# Fitting a minibinder to ATP synthase subunit delta

This site mixes oily side chains, which favor burial, with charged ones, which need water or a partner. A binder has to cover the first kind without stranding the second. The target is ATP synthase subunit delta from a Prevotellaceae bacterium, and the binder has 66 residues. Every structure and binding effect here is a model's prediction, not an experimental finding.

Target sequence: MNTGIVAARYAKALLYFATQNGEAELVYAEMQQLDRNFRELQALRNIPNNPILDNAQKNAIITEAARLNDDSEVSNSTKRFIQLVVSKGRAEMFPFMATSFLNAYEHQHHLTRAYLTTAEAVAPEIRERMLKLIRKRTGNTVQLHVQTAPELKAGFILTYDDYRVDASLQGQLRQLRRNWN

Starting binder: MKLSNKEEFLAFLEELGLGDQAEEIYEKSRRNPFYPYPDAPSSDFEENLSPRARKVLRFIRRILGL

Co-folded model of the target and the binder:
Amino acid sequence: MNTGIVAARYAKALLYFATQNGEAELVYAEMQQLDRNFRELQALRNIPNNPILDNAQKNAIITEAARLNDDSEVSNSTKRFIQLVVSKGRAEMFPFMATSFLNAYEHQHHLTRAYLTTAEAVAPEIRERMLKLIRKRTGNTVQLHVQTAPELKAGFILTYDDYRVDASLQGQLRQLRRNWN
Amino acid sequence: MKLSNKEEFLAFLEELGLGDQAEEIYEKSRRNPFYPYPDAPSSDFEENLSPRARKVLRFIRRILGL
Repeated sequence: MNTGIVAARYAKALLYFATQNGEAELVYAEMQQLDRNFRELQALRNIPNNPILDNAQKNAIITEAARLNDDSEVSNSTKRFIQLVVSKGRAEMFPFMATSFLNAYEHQHHLTRAYLTTAEAVAPEIRERMLKLIRKRTGNTVQLHVQTAPELKAGFILTYDDYRVDASLQGQLRQLRRNWN
Repeated sequence: MKLSNKEEFLAFLEELGLGDQAEEIYEKSRRNPFYPYPDAPSSDFEENLSPRARKVLRFIRRILGL
């Protein structure tokens, strides 16, 4: 069985379904939240294949992982999708389905996810320069995620699509150290 | 015959007539070639979790009776 192709088909189905329901943006946010939780939590990654849990329990857990905040309900499109996938015994594919949905939505909407990691808080002018650069190179709308990592010491690391730009002092020091040996 | 995930993807591309570009396409998608979370942590320490992830963990534990 080709897990990637099957996951991509389910992701396309969700994109089509959510679009028909006028919920595509909301489902995109929910799939981003689910993706982040799968990345962070080993306990969640173990849920799809847990033989003790019934379908209702798997539904409840995966739905909770897609919830945007404590005060919101998960969208009807996402709830129906989770129920269907679990009922068909394909819950183990959810990590692949979530990632595939994000990719399909971003492709359809000309959207690029970008990650900027800096040693210190980012000045607004630097943020704008990064956005302009990425927009020019991709032709897309850009979602820029900024985080701080003091271990860089100075500069930044920028990642988007399949590009990685390491302009950090940590990276430069590692390169100079390698060259001196 | 069973194929690896890469071989299945390349075969899918062959069916679409993209065989000549198959390796290039595969390399462009290699950020997560087999599993989307290659650097995911192997344990769940609450102090390392985002607020939403922490609440999800507690929800899981409640359902599991832990």

The starting design meets the target through a long loop and helix 3. Each mutant is built from, and compared with, the best design so far, called the incumbent. Residues belong to the binder unless marked as the target's.

## Helix 1 and the loops beyond it

What does E8Q do in helix 1? It is predicted to be harmless, and the starting design stays. E8 has no steady contact, whereas Q8 hydrogen-bonds to target R90, as does N5 in this mutant. The added bonds bring no evident gain.

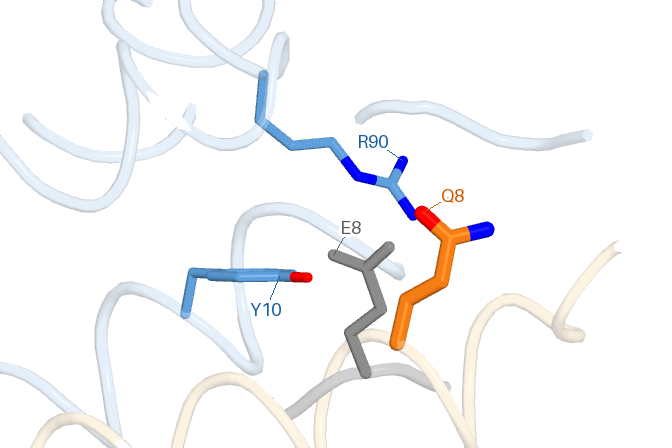
E8Q beside target Y10 and R90; in close-ups the old side chain is gray, the new one orange and target residues blue. Dashes in these pictures mark polar contacts in a single prediction; some don't hold up in repeat predictions, and the text doesn't count them.

How does N5L in helix 1 fare together with S29E in a loop? The modelled interaction gets stronger, making this the incumbent. Neither original residue holds a steady contact. Now L5 rests against target M1, E29 grazes target A8 and R9, and E24 gains a hydrogen bond with target K12 involving the backbone. Nonpolar burial and a favorable charge could both contribute.

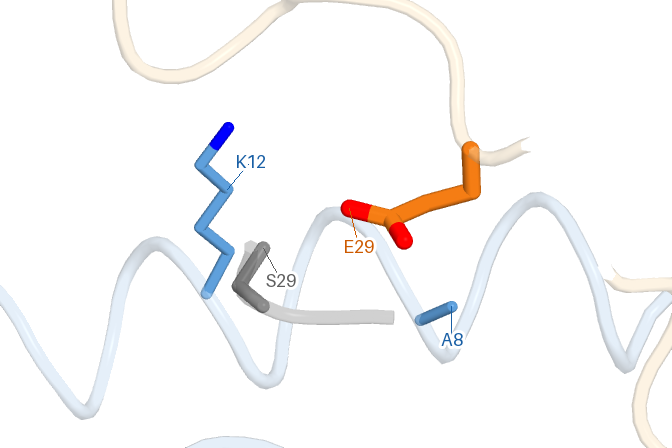
S29E with target A8 and K12.

What follows from E15S in helix 1? It is predicted to be very harmful. In the incumbent, E15 lies against target L84, forms a salt bridge with target K88 and has a backbone hydrogen bond with target R80. The mutant has no reliable pose, plausibly because serine lacks both the reach and the charge.

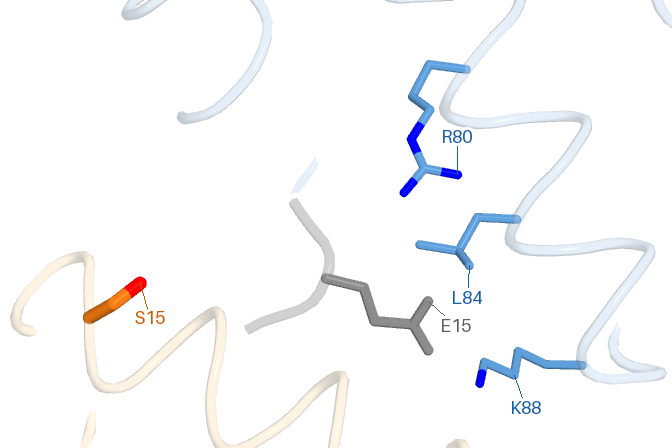
E15S with target R80, L84 and K88.

And F34H, in the long loop? This substitution is predicted to be helpful and is carried forward. Both rings only brush target F96, and Y37 stops packing against target D35. These contacts do not explain the gain.

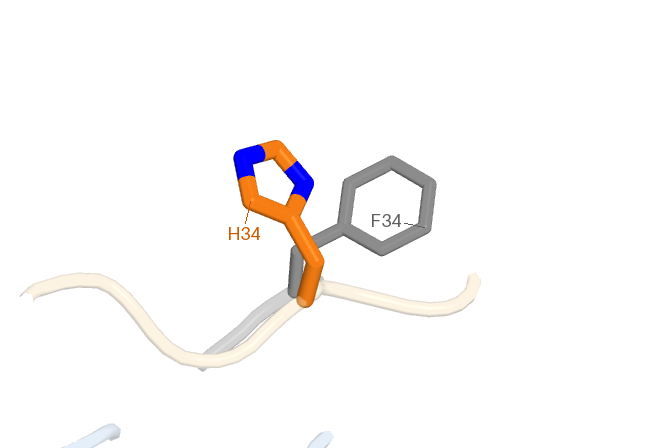
F34H, with no target residue near enough to draw.

What if E8Q is paired with E27V? The modelled interaction gets weaker. In this incumbent, E8 forms a salt bridge with target R90, and E27 with target K12. Q8 keeps only a hydrogen bond, V27 makes a backbone hydrogen bond with target R9, and E24 loses its bonds to target K12 and Y16. Lost charge pairing may matter, but the earlier E8Q result cannot assign blame, since E8 then had no bridge.

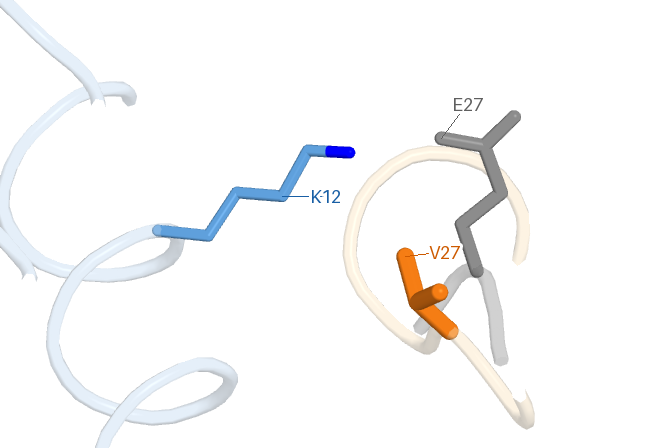
E27V with target K12.

## The face of helix 1

How does position 8 respond to E8F? The prediction is a much weaker interaction. The salt bridge to target R90 is no longer possible, and no dependable pose emerges. Since glutamine was tolerated in the starting design, the ring's bulk or lack of polarity may matter beyond the lost charge.

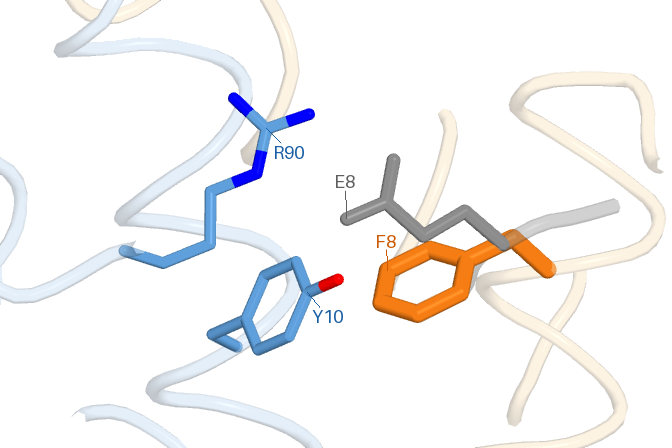
E8F with target Y10 and R90.

What happens with F9K in helix 1 and I63G in helix 3? Together they are predicted to be very harmful. F9 packs against target R9, Y10 and A13, while K9 finds no steady partner. I63 covers target Q57 and I61, while G63 only skims target Q57. The binder shifts, and F12 loses target Y10 and F81. Either loss of nonpolar packing could be responsible.

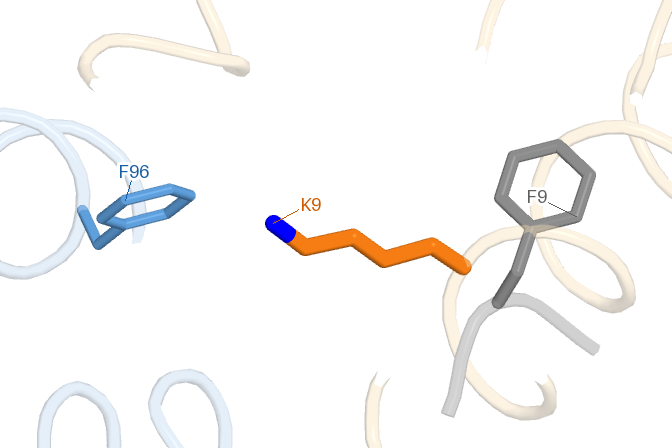
F9K with target F96.

What comes of F12Y in helix 1 with P41S in the long loop? The modelled interaction weakens sharply, leaving no trustworthy pose. F12 sits among target Y10, F81, L84 and V85, a largely nonpolar pocket where a hydroxyl might lack a partner. P41 has a backbone hydrogen bond with target R45, and serine could loosen that loop. The two effects cannot be separated.

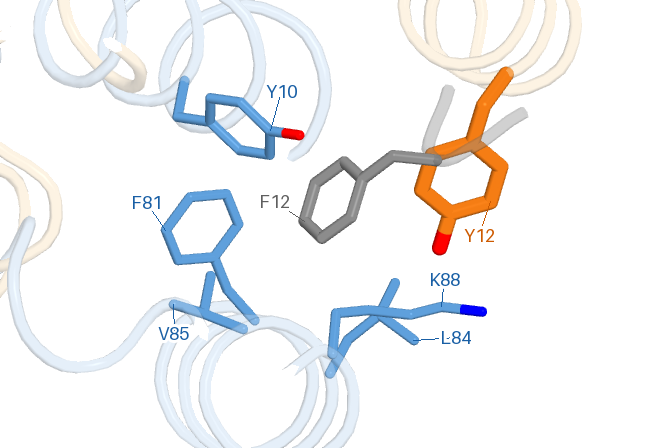
F12Y with target Y10, F81, L84, V85 and K88.

How do E8H and L18Y, in and just after helix 1, turn out? They are predicted to do great harm. E8 bridges to target R90, and L18 nestles against target A13, Y16 and F17. Neither replacement keeps a steady contact, and the binder moves, costing F9 and F12 some packing. Lost charge, added bulk or both may be at work.

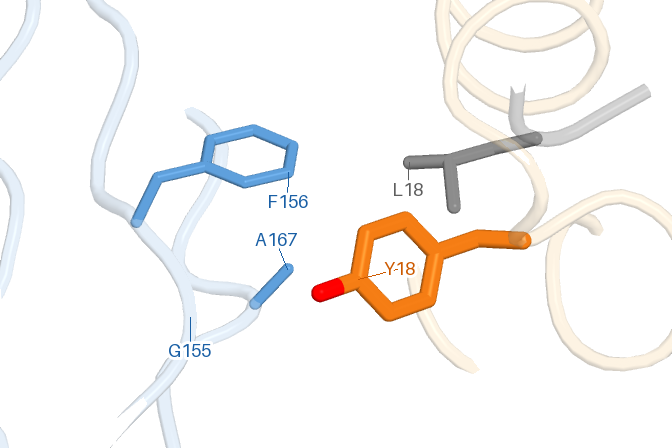
L18Y with target G155, F156 and A167.

What about F9L with F12A, a helical turn apart? The modelled interaction becomes far weaker, with no convincing pose. The two original rings flank target Y10 and between them reach target A13, F81, L84 and V85. Both replacements are nonpolar but smaller, which suggests that filling the space matters at one or both positions.

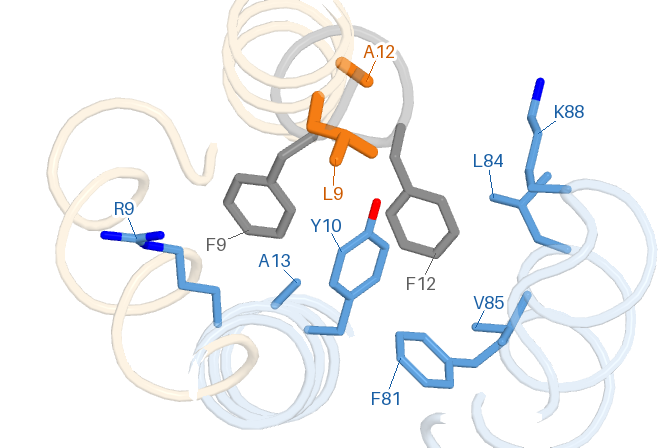
F9L and F12A with target R9, Y10, A13, F81, L84, V85 and K88.

## The loops and their flanking helices

What is the effect of A40F and L49Y in the long loop? The pair is predicted to be very harmful. A40 lies against target R39 and L49 against target L41, but the mutant cannot be placed with confidence. One or both larger side chains may crowd a close-fitting loop.

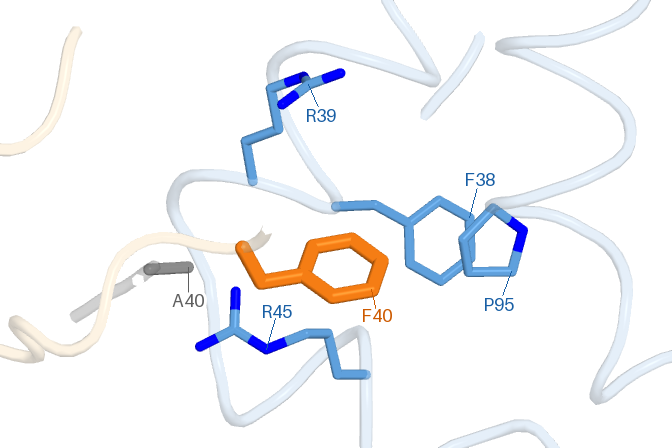
A40F with target F38, R39, R45 and P95.

How does L13D in helix 1 fare? The modelled interaction is much weaker. L13 packs on target A13. In a shifted pose, D13 hydrogen-bonds to target Y10 and forms salt bridges with target K88 and R90, while E8 loses its bridge and F9 and F12 lose packing. The new polar contacts apparently cannot repay the disruption of the nonpolar face.

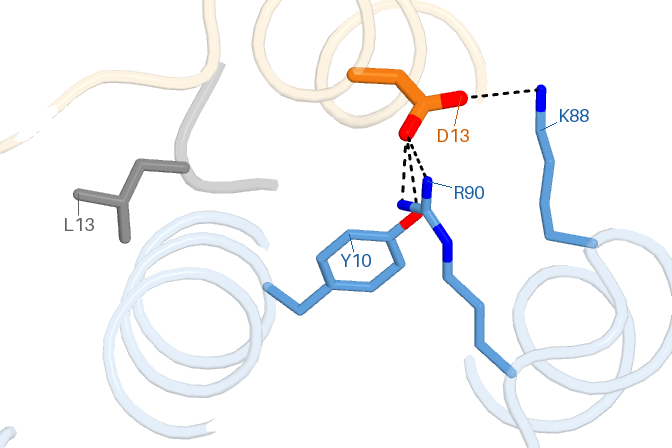
L13D with target Y10, K88 and R90.

What does the charge reversal R52E do in helix 3? The predicted interaction is essentially unchanged, so the incumbent stays. R52 forms salt bridges with target E64 and D70 but also sits near the like charge of target R67. E52 merely grazes target Q33 and N37. Relief of repulsion may offset the lost bridges, or those bridges may be worth little.

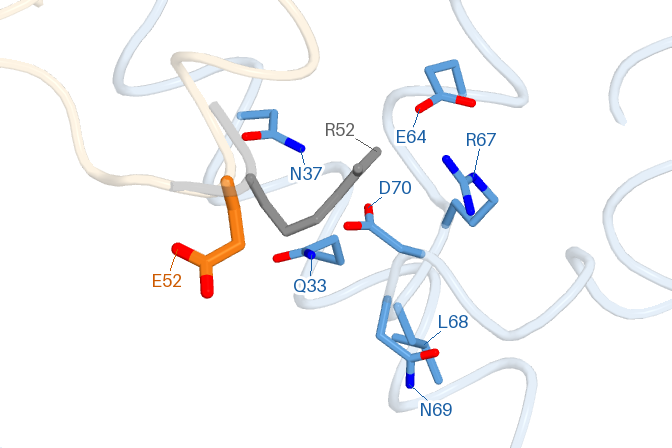
R52E with target Q33, N37, E64, R67 and D70.

How do the loop substitutions R30E and P38E perform? They are predicted to be helpful, and both join the incumbent. R30 has no steady contact, whereas E30 packs against target A8. Position 38 has no steady partner either way. Y26 gains a backbone hydrogen bond with target R9 and L49 reaches target E40, though E27 loses its bridge to target K12. Extra negative charge may suit the target's nearby basic residues, but neither substitution is tested alone.

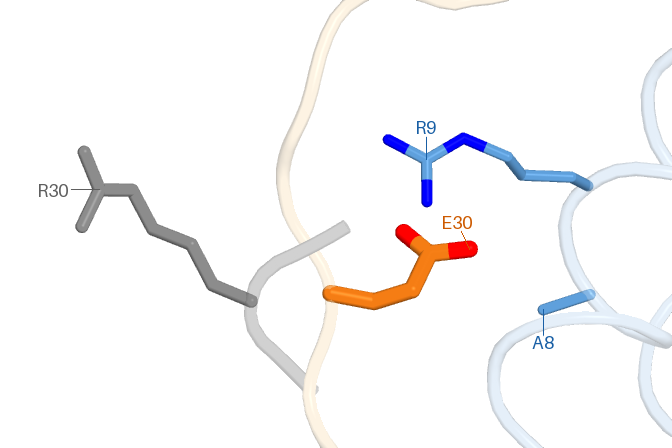
R30E with target A8 and R9.

What about S42E and F45E in the long loop? This pair is predicted to be harmless, and it is not kept. Position 42 only brushes target Q42 and R45 before and after, and position 45 stays without steady contact. Added acid evidently is not a benefit everywhere.

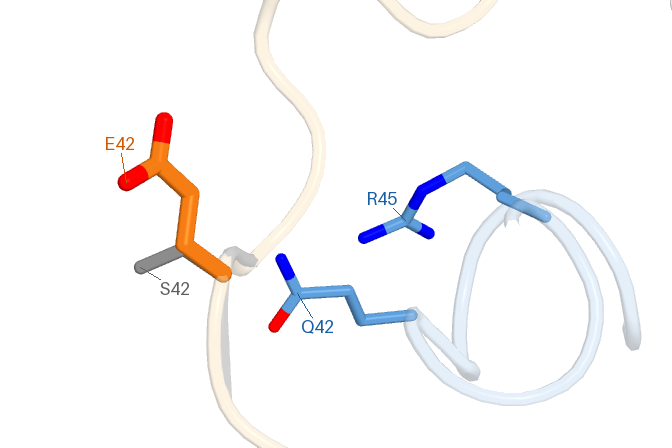
S42E with target Q42 and R45.

What results from L5V in helix 1 with L49F in the long loop? The modelled interaction gets weaker. V5 still touches target M1, and F49 still touches target E40 and L41, although D44 loses target L41. The contacts explain little; valine's lower helix propensity or the ring's bulk might contribute.

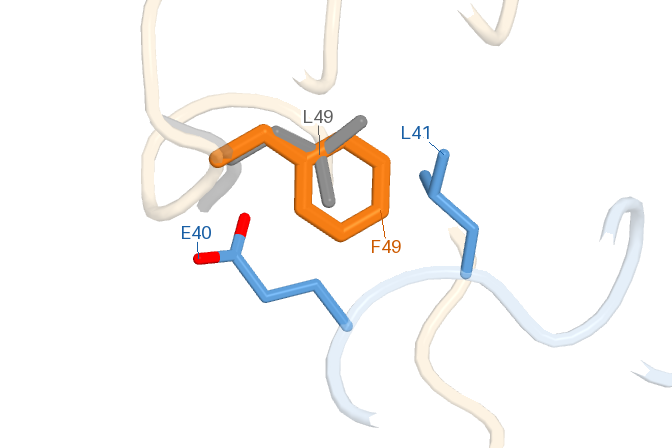
L49F with target E40 and L41.

How does D44Q in the long loop combine with A53S in helix 3? The mutant is predicted to be very harmful. D44 packs on target L41 and Q42 and hydrogen-bonds to the backbone of target Q42 and A43, while Q44 holds nothing steadily. S53 trades alanine's packing on target E40 and L41 for hydrogen bonds to target N37 and E40. The pose shifts, and distant E24 loses its bonds. Either substitution could unseat the binder.

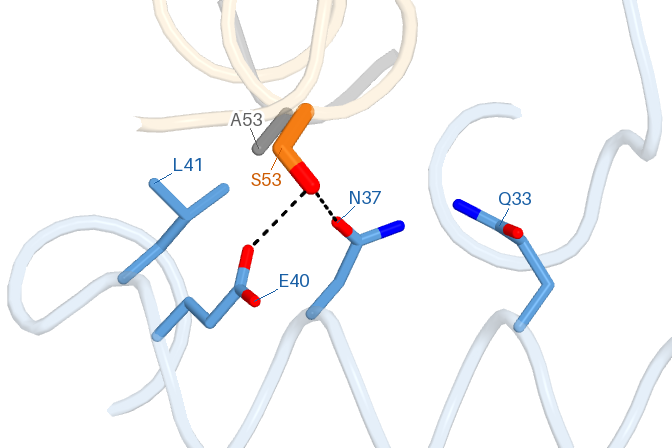
A53S with target Q33, N37, E40 and L41.

## The assembled interface

The best design carries N5L, S29E, R30E, F34H and P38E. It is predicted to bind far better than the starting design, with a confidently modelled interface.

Final binder: MKLSLKEEFLAFLEELGLGDQAEEIYEKEERNPHYPYEDAPSSDFEENLSPRARKVLRFIRRILGL

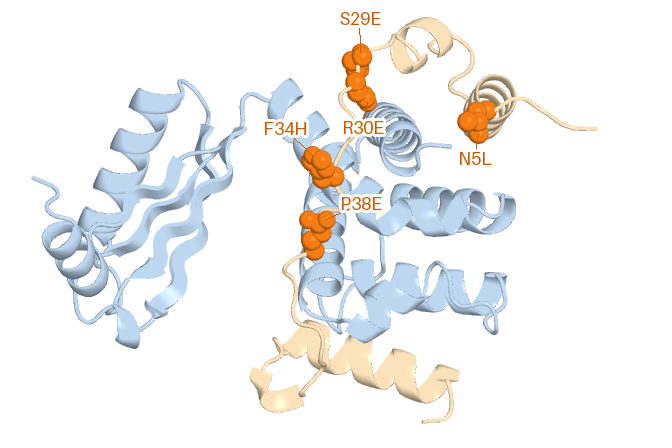
The final complex, with the target pale blue, the binder pale orange and side chains that differ from the start as orange spheres.

The predictions favor a nonpolar face on and just after helix 1: large rings at 9 and 12 around target Y10, and leucines at 13 and 18 near target A13. They favor glutamates at its edges, with E8 meeting target R90 and E15 meeting target K88. Positions 8, 13 and 15 have single-substitution evidence, while 9, 12 and 18 change only in pairs.

In the long loop, Y35, P36 and Y37 cover target P95 and its neighbors, though none is varied. Paired results favor keeping A40, P41, D44 and L49, along with A53 in helix 3. That helix lays V56, F59, I60, I63 and L64 against the target, a largely untested nonpolar surface, and tolerates either charge at 52. At the margins, the predictions favor H34 and the pairs L5 with E29 and E30 with E38.

They disfavor charge within the nonpolar face, shrinking its rings together, and adding bulk at 40 and 49 together. They also give no reason to chase new hydrogen bonds or salt bridges at the cost of established packing.